Substitutions in a minibinder against a Pseudomonas aeruginosa CBS domain-containing protein

The starting design was a helical minibinder of 76 residues, set against a CBS domain-containing protein from Pseudomonas aeruginosa. Every structure and binding effect described here was computed, and none was measured in a laboratory.

Target: RRPAPWPSCCRTTGYPPARCDARSLTYALRRRMGELTAARIMSRDVQTASTETFIDDAWKQLQDHRLKALPVLDEHRRLAGIVTQSDLLKHFRPDGSPFKRLRFLRGTKLKTIMTTPVVCVQADTHAVELVSLLSDEGLHCLPVLNEAGYLVGIVSQTDLIAALYRNWLQHLGQADQIT

Starting design: MEEYTLEDFEKDYKELVEEFPEFEELLGPIYKLVRKNWENLSEEEKKIPVLLSMLMTAIAEGDEEEVKKVKKEIKQ

Predicted starting complex, target first:
């Protein structure tokens, strides 16, 4: 089903007529949201770790790539969990320093501390649902799986913000310039 | 103002939904995400909410001249 950008009265000028109220505009923008999927929004260059990765290596990976969260894959490359900077910081001393002995850090694997089960979505999940899921204070990102259940991307909160706003601006800006 | 700040964004959002309460259901969840991620947004990404708010307001008021003005800024 292909939603029109605006109700019929709005399409003729590329933006709502003077009588079109805020409710009609809201409805039109919500319909444009429904045209975006996780596949179009997601970052495909996903940094991941293994269940067998040690905490100190995962911390370095998060810092080196400026990541807030890291999907964790099992030996079959299936999504097994997720770790955040907050999860890893719990294994440092209260003053933020690492463990006194690096041996302990290197002896603790992600599988023992990762968050599981993981809230994830399908590539065809619509932006409306992504907004609902990510507005939950506990979710930093949403791993995206294909139909076979493999990780194909990740949707961050900033990815979603940028995609929604650009989609709406492009739609509203182009509506009166149909050539 | 020389820079667009989170405080400016919060003020603009509050004014928008006070004038057009109908926008709150759509924009409220997104406002929370933007606020939470403000420091991670690029300068260009920080301008998008401003442009969208201006465009939505101009459209809702039927101000065709303001719509044209804002659309020119979007092209930049």
């Amino acid at each position: 089903r292909r939603p029109a950008p605006w109700p019929s009265c709005c399409r003729t000028t590329g933006y709502p007529p003077a009588r079109c109220d805020a409710r009609s505009l809201t409805y039109a923008l919500r319909r444009r949201m429904g045209e975006l999927t996780a596949a179009r929004i997601m970052s495909r260059d996903v940094q991941t770790a293994s269940t067998e990765t040690f905490i100190d290596d995962a911390w370095k990976q998060l810092q080196d790539h400026r990541l807030k969260a890291l999907p964790v894959l099992d030996e079959h490359r299936r999504l097994a969990g997720i770790v955040t900077q907050s999860d890893l910081l719990k294994h440092f001393r209260p003053d933020g320093s690492p463990f006194k002995r690096l041996r302990f850090l290197r002896g603790t694997k992600l599988k023992t501390i990762m968050t599981t089960p993981v809230v994830c979505v399908q590539a065809d999940t619509h932006a409306v649902e992504l907004v609902s899921l990510l507005s939950d204070e506990g979710l930093h990102c949403l791993p995206v799986l294909n139909e076979a259940g493999y990780l194909v991307g990740i949707v961050s909160q900033t990815d979603l913000i940028a995609a929604l706003y650009r989609n709406w601006l492009q739609h509203l800006g182009q509506a009166d310039q149909i050539t | 103002m020389e820079e667009y700040t989170l405080e400016d964004f919060e003020k603009d959002y509050k004014e928008l939904v006070e004038e057009f309460p109908e926008f709150e259901e759509l924009l409220g969840p997104i406002y929370k995400l933007v606020r939470k991620n403000w420091e991670n947004l690029s300068e260009e990404e920080k301008k998008i909410p401003v442009l969208l708010s201006m465009l939505m307001t101009a459209i809702a008021e039927g101000d065709e001249e303001e719509v044209k003005k804002v659309k020119k800024e979007i092209k930049q």

The binder's second and third helices lay across a largely hydrophobic surface formed by the target's L25, L29, I161, Y165, W168, L169 and L172. At the rim, binder N37 hydrogen-bonded to target Q157, and binder E44 and K71 formed salt bridges with target R166 and D176, respectively.

1. Carrying L26->W and K71->L, the binder was predicted to hold the target far more weakly than the starting design did. In helix 2, L26 had nestled against the target's T26, L29, R30 and W168, where tryptophan may be too bulky. Leucine at 71, in helix 4, could not keep the salt bridge. The variant could not be placed reliably, so both explanations are inferences.

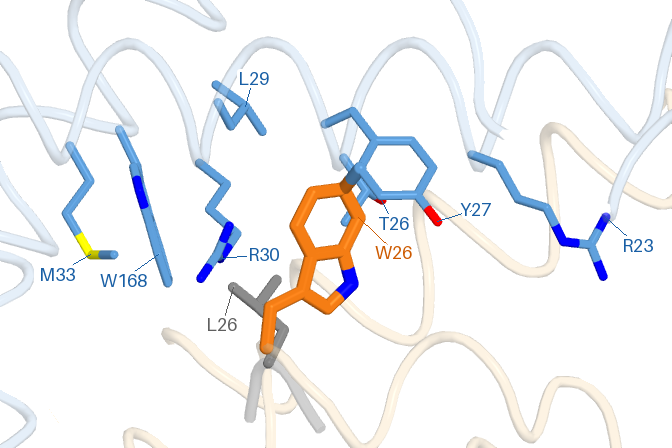
L26->W near target T26, L29, R30 and W168, with the old side chain gray, the new one orange and target residues blue. Here and below, any dashes link polar atoms that lie close in one sampled model; the description keeps to bonds found in a majority of the models.

2. When introduced together, K36->E and A60->Y impaired predicted binding. K36 had only grazed the target's Q157, and A60, in helix 3, its A22. With the variant's position uncertain, these faint contacts did not explain the loss.

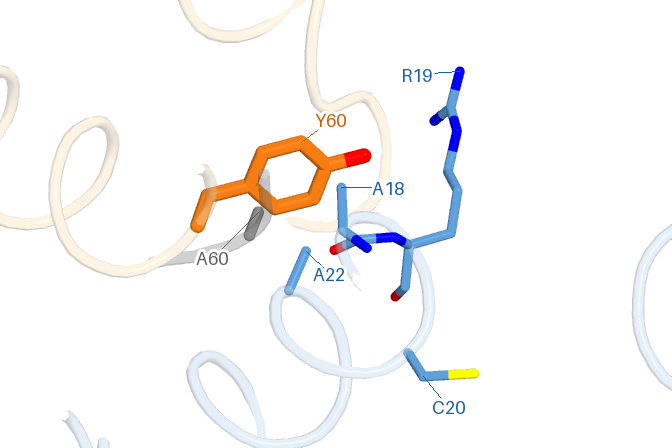
A60->Y beside target A18, R19, C20 and A22.

3. With E25->Q and G62->F, computed binding deteriorated. E25 had brushed the target's R30, and G62 sat in a loop without lasting target contact. No dependable arrangement emerged, though the loop may have needed glycine's flexibility.

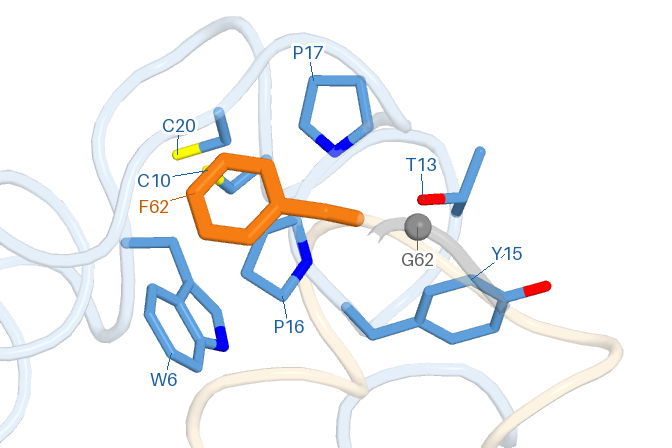
G62->F laid onto the earlier design's pose, near target W6, Y15, P16 and P17.

4. The modelled grip of the F23->K, I48->S variant loosened. F23 had rested on the target's A22 and L25, and I48 on its Y165, R166 and L169. The new geometry was unresolved, but a charge and a small hydroxyl group would be poor covers for those greasy surfaces.

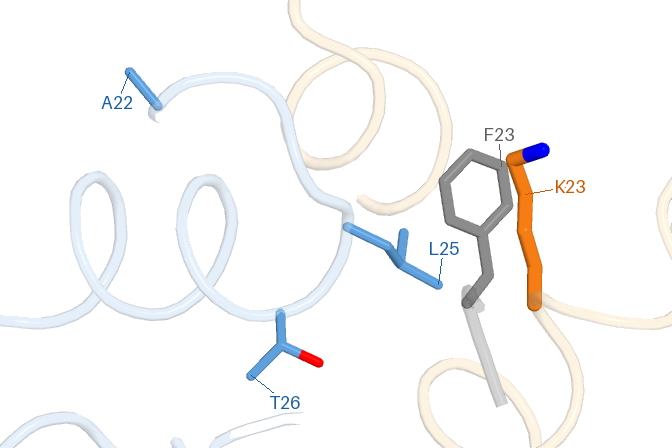
F23->K beside target A22, L25 and T26.

5. Carrying P29->V and M56->F, the binder formed a much weaker predicted interaction. P29 had touched the target's V131, and M56 its L25 and L29. No trustworthy fit was found; perhaps a rigid ring could not settle where flexible methionine had, or proline had helped shape helix 2.

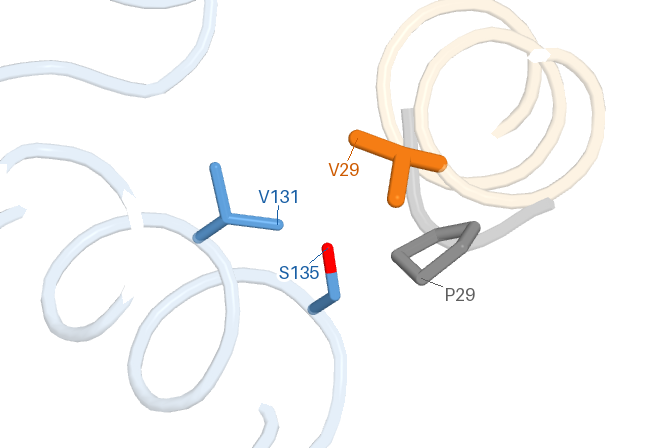
P29->V beside target V131 and S135.

6. Introducing E22->R and L55->V severely impaired modelled binding. E22 had leaned on the target's A22 and made a backbone hydrogen bond with its T26, while L55 had reached its L172. The variant's placement was doubtful, but arginine would bring positive charge near the target's R23, and valine might fall short of its L172.

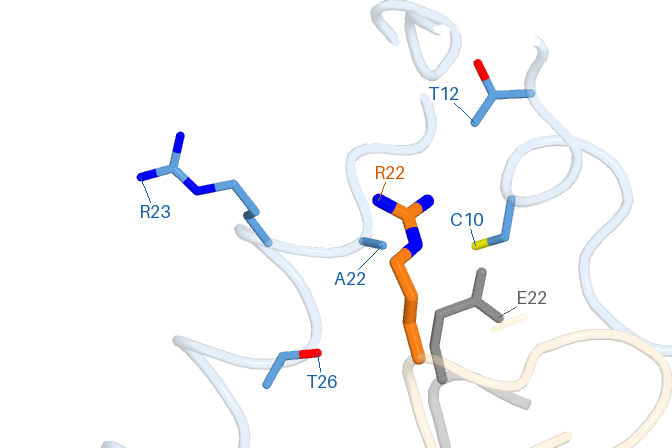
E22->R near target A22, R23 and T26.

7. With E45->D and L52->F, both in helix 3, predicted binding improved greatly. E45 had merely skimmed the target's A162, whereas the shorter aspartate formed a salt bridge with its R166. F52 kept leucine's contacts with target Y165, W168 and L169 and added L29 and L172, apparently filling that hydrophobic hollow more fully. Although helix 2 gave up some contacts, this became the best design so far, with both substitutions carried forward.

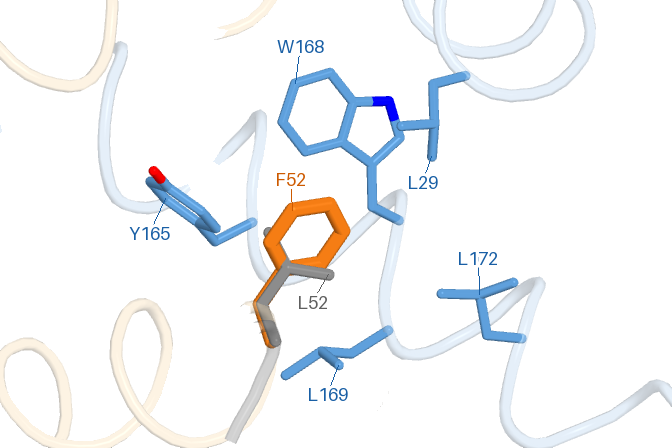
L52->F among target L29, Y165, W168, L169 and L172.

8. The computed grip of the F52->S, D63->E variant loosened sharply against the new best. D63, in a loop, had made no regular target contact. The complex could not be modelled with confidence, but serine would probably leave the hollow around the target's Y165 and W168 empty.

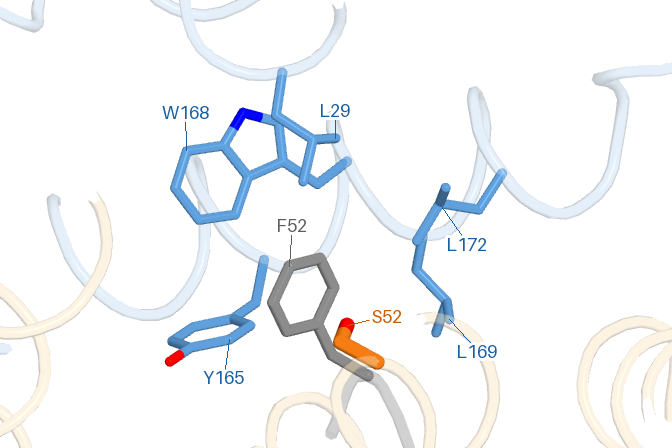
F52->S among target L29, Y165, W168, L169 and L172.

9. Carrying N37->E and E61->Q, the binder was expected to bind far more weakly. E37 still touched the target's Q157 and I161 but lost the hydrogen bond to Q157 and the contact with T158. Q61 only came to graze target R19. This suggested that a short, neutral amide suited position 37.

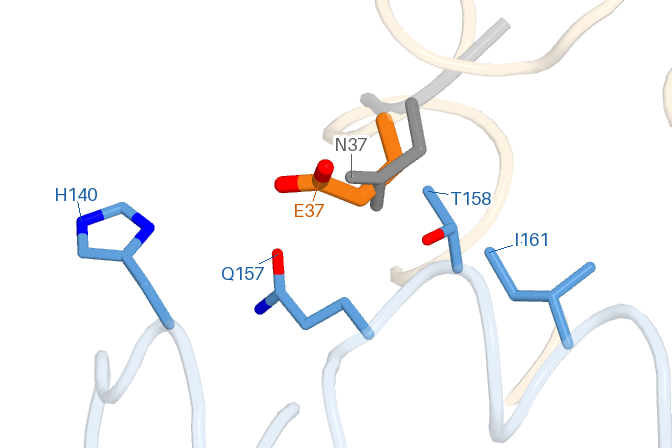
N37->E beside target H140, Q157, T158 and I161.

10. Introduced together, P49->S and A60->L improved predicted binding. S49 lay against the target's Y165 as proline had. Alanine had hardly reached target R19 and C20, whereas L60 settled against D21, A22 and L25, plausibly extending the hydrophobic interface. Tyrosine there had accompanied a loss, so bulk alone may not suffice. Both substitutions were kept in the new best design so far.

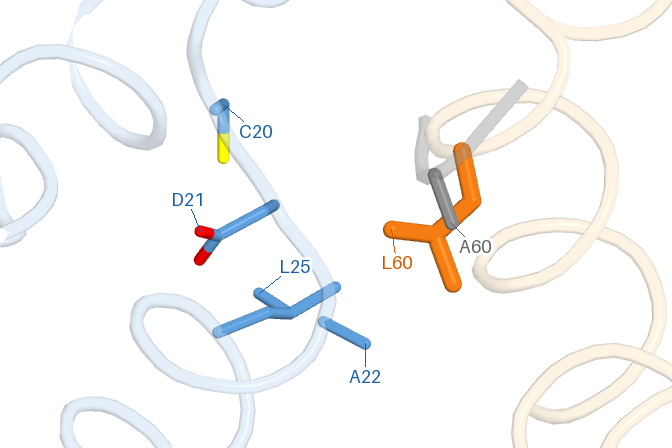
A60->L beside target C20, D21, A22 and L25.

11. With E22->F and L33->F, modelled binding fell steeply. E22 had by now only light contact with the target, but L33 had been tucked among its L134, S135, Q157 and I161. A ring may have overcrowded that niche, although no reliable structure was available to show it.

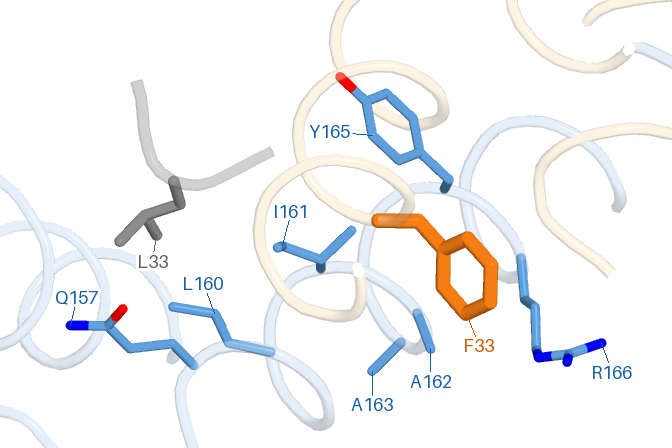
L33->F laid onto the earlier design's pose, near target Q157, L160, I161 and Y165.

12. The predicted grip of the K36->L, F52->M variant neither tightened nor loosened appreciably. L36 dropped lysine's faint contacts with the target's G138, H140 and Q157. M52 lost target L29 but kept Y165, W168, L169 and L172, so a long, flexible hydrophobic side chain seemed able to stand in for the ring. Neither substitution was kept.

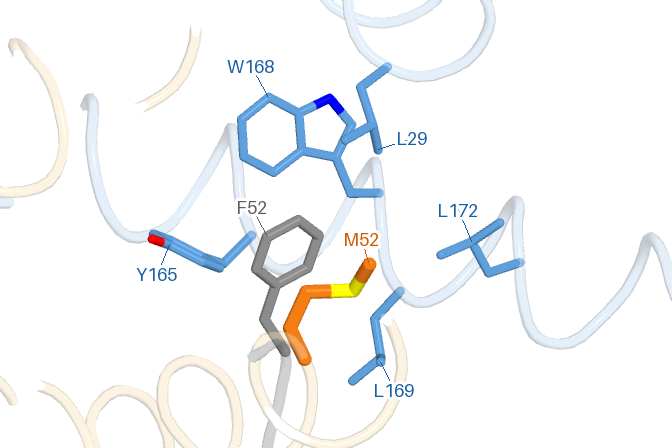
F52->M among target L29, Y165, W168, L169 and L172.

13. Carrying N40->D and I48->Y, the binder formed a stronger predicted interaction than the best design so far. At the end of helix 2, N40 had scarcely met the target's K68, and aspartate turned that encounter into a salt bridge. Y48 gave up target Y165, kept R166 and L169, and reached I178. Either could have supplied the gain, and both were carried forward.

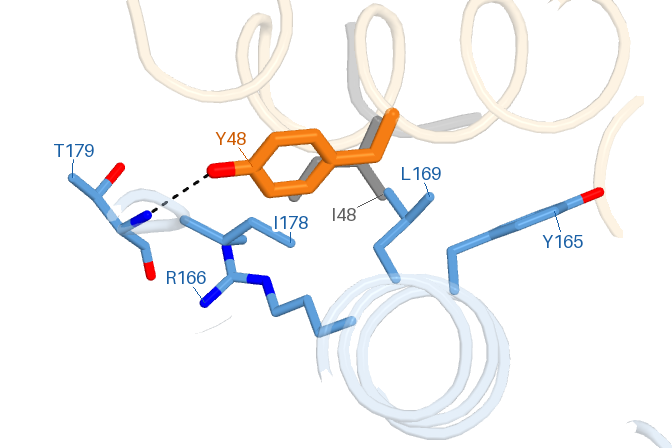
I48->Y near target Y165, R166, L169 and I178.

14. Introducing F23->L and K71->R had little effect on computed binding. F23 had spread over the target's A22, L25, T26 and L29, while leucine only brushed A22 and T26. R71 preserved the hydrogen bond that lysine by then made to the backbone of target L172. Binder M56 regained contact with target L29, perhaps compensating for the smaller residue at 23. The best design stayed unchanged.

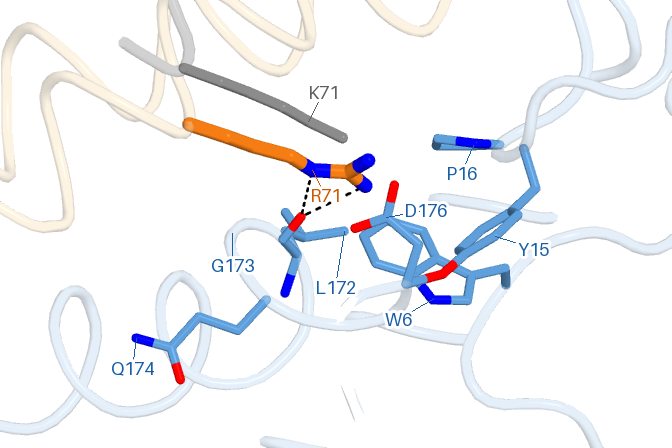
K71->R near target L172, G173, Q174 and D176.

15. With E22->W and S42->E, predicted binding deteriorated badly. W22 kept the target's A22 and added its R23, while E42, in a loop, lost serine's glancing contact with target R166. Binder F23 also left target L29. These shifts hardly explained so large a drop, although every replacement of E22 had removed an acid near target R23.

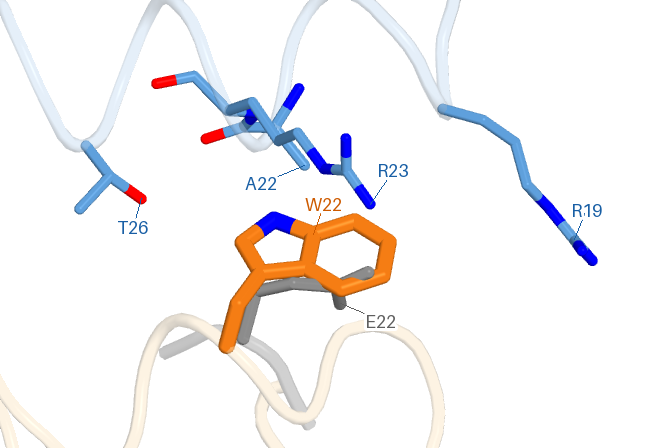
E22->W beside target R19, A22, R23 and T26.

16. The modelled grip of the N37->F, D45->E variant loosened greatly. F37 touched the target's Q157 without hydrogen-bonding and lost its T158 and I161. Restoring glutamate at 45 removed that position's salt bridge with target R166. Both losses agreed with earlier variants in suggesting that short polar side chains fit these sites.

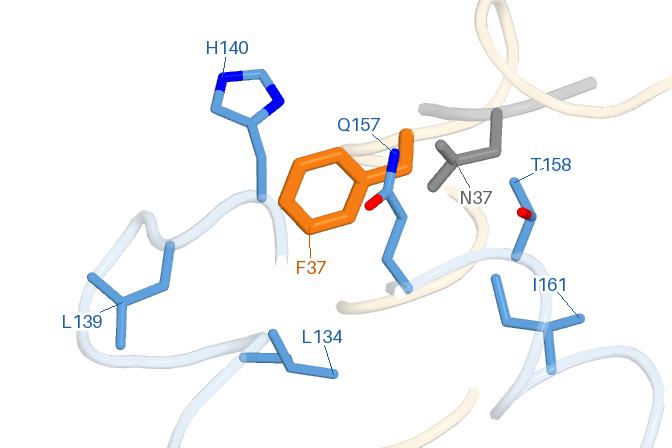
N37->F near target H140, Q157, T158 and I161.

The best design overall was variant 13, which combined N40->D, E45->D, I48->Y, P49->S, L52->F and A60->L. It had a confidently modelled interface and was predicted to bind far better than the start.

Final design: MEEYTLEDFEKDYKELVEEFPEFEELLGPIYKLVRKNWEDLSEEDKKYSVLFSMLMTAILEGDEEEVKKVKKEIKQ

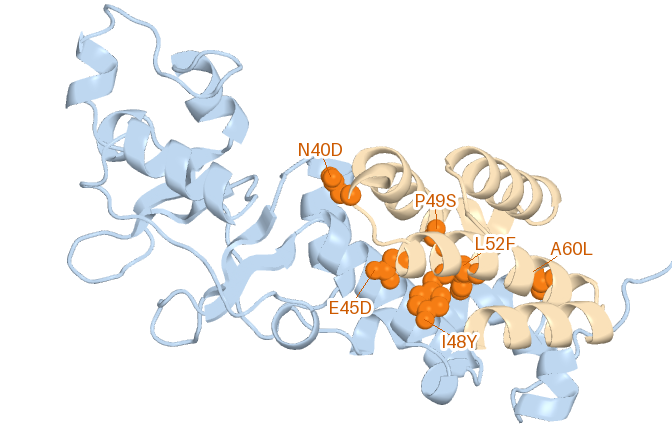
The whole final complex, with the target pale blue, the binder pale orange and side chains that differ from the start as orange spheres.

Because substitutions came in pairs, their individual contributions remained inferred. The predictions favored a large hydrophobic residue, phenylalanine or methionine, at binder position 52, facing the target's Y165, W168, L169 and L172. Around it, binder L26, I30, L33 and M56 supplied further hydrophobic contact, with L60 covering target L25 and Y48 lying along target R166 and L169. At the rim, the predictions favored short polar side chains: asparagine at 37 for target Q157, aspartate at 40 for target K68 and aspartate at 45 for target R166. They argued against serine at 48 or 52, lysine at 23, aromatic rings at 26, 33, 37 or 56, and replacing the binder's E22 with arginine or an aromatic residue.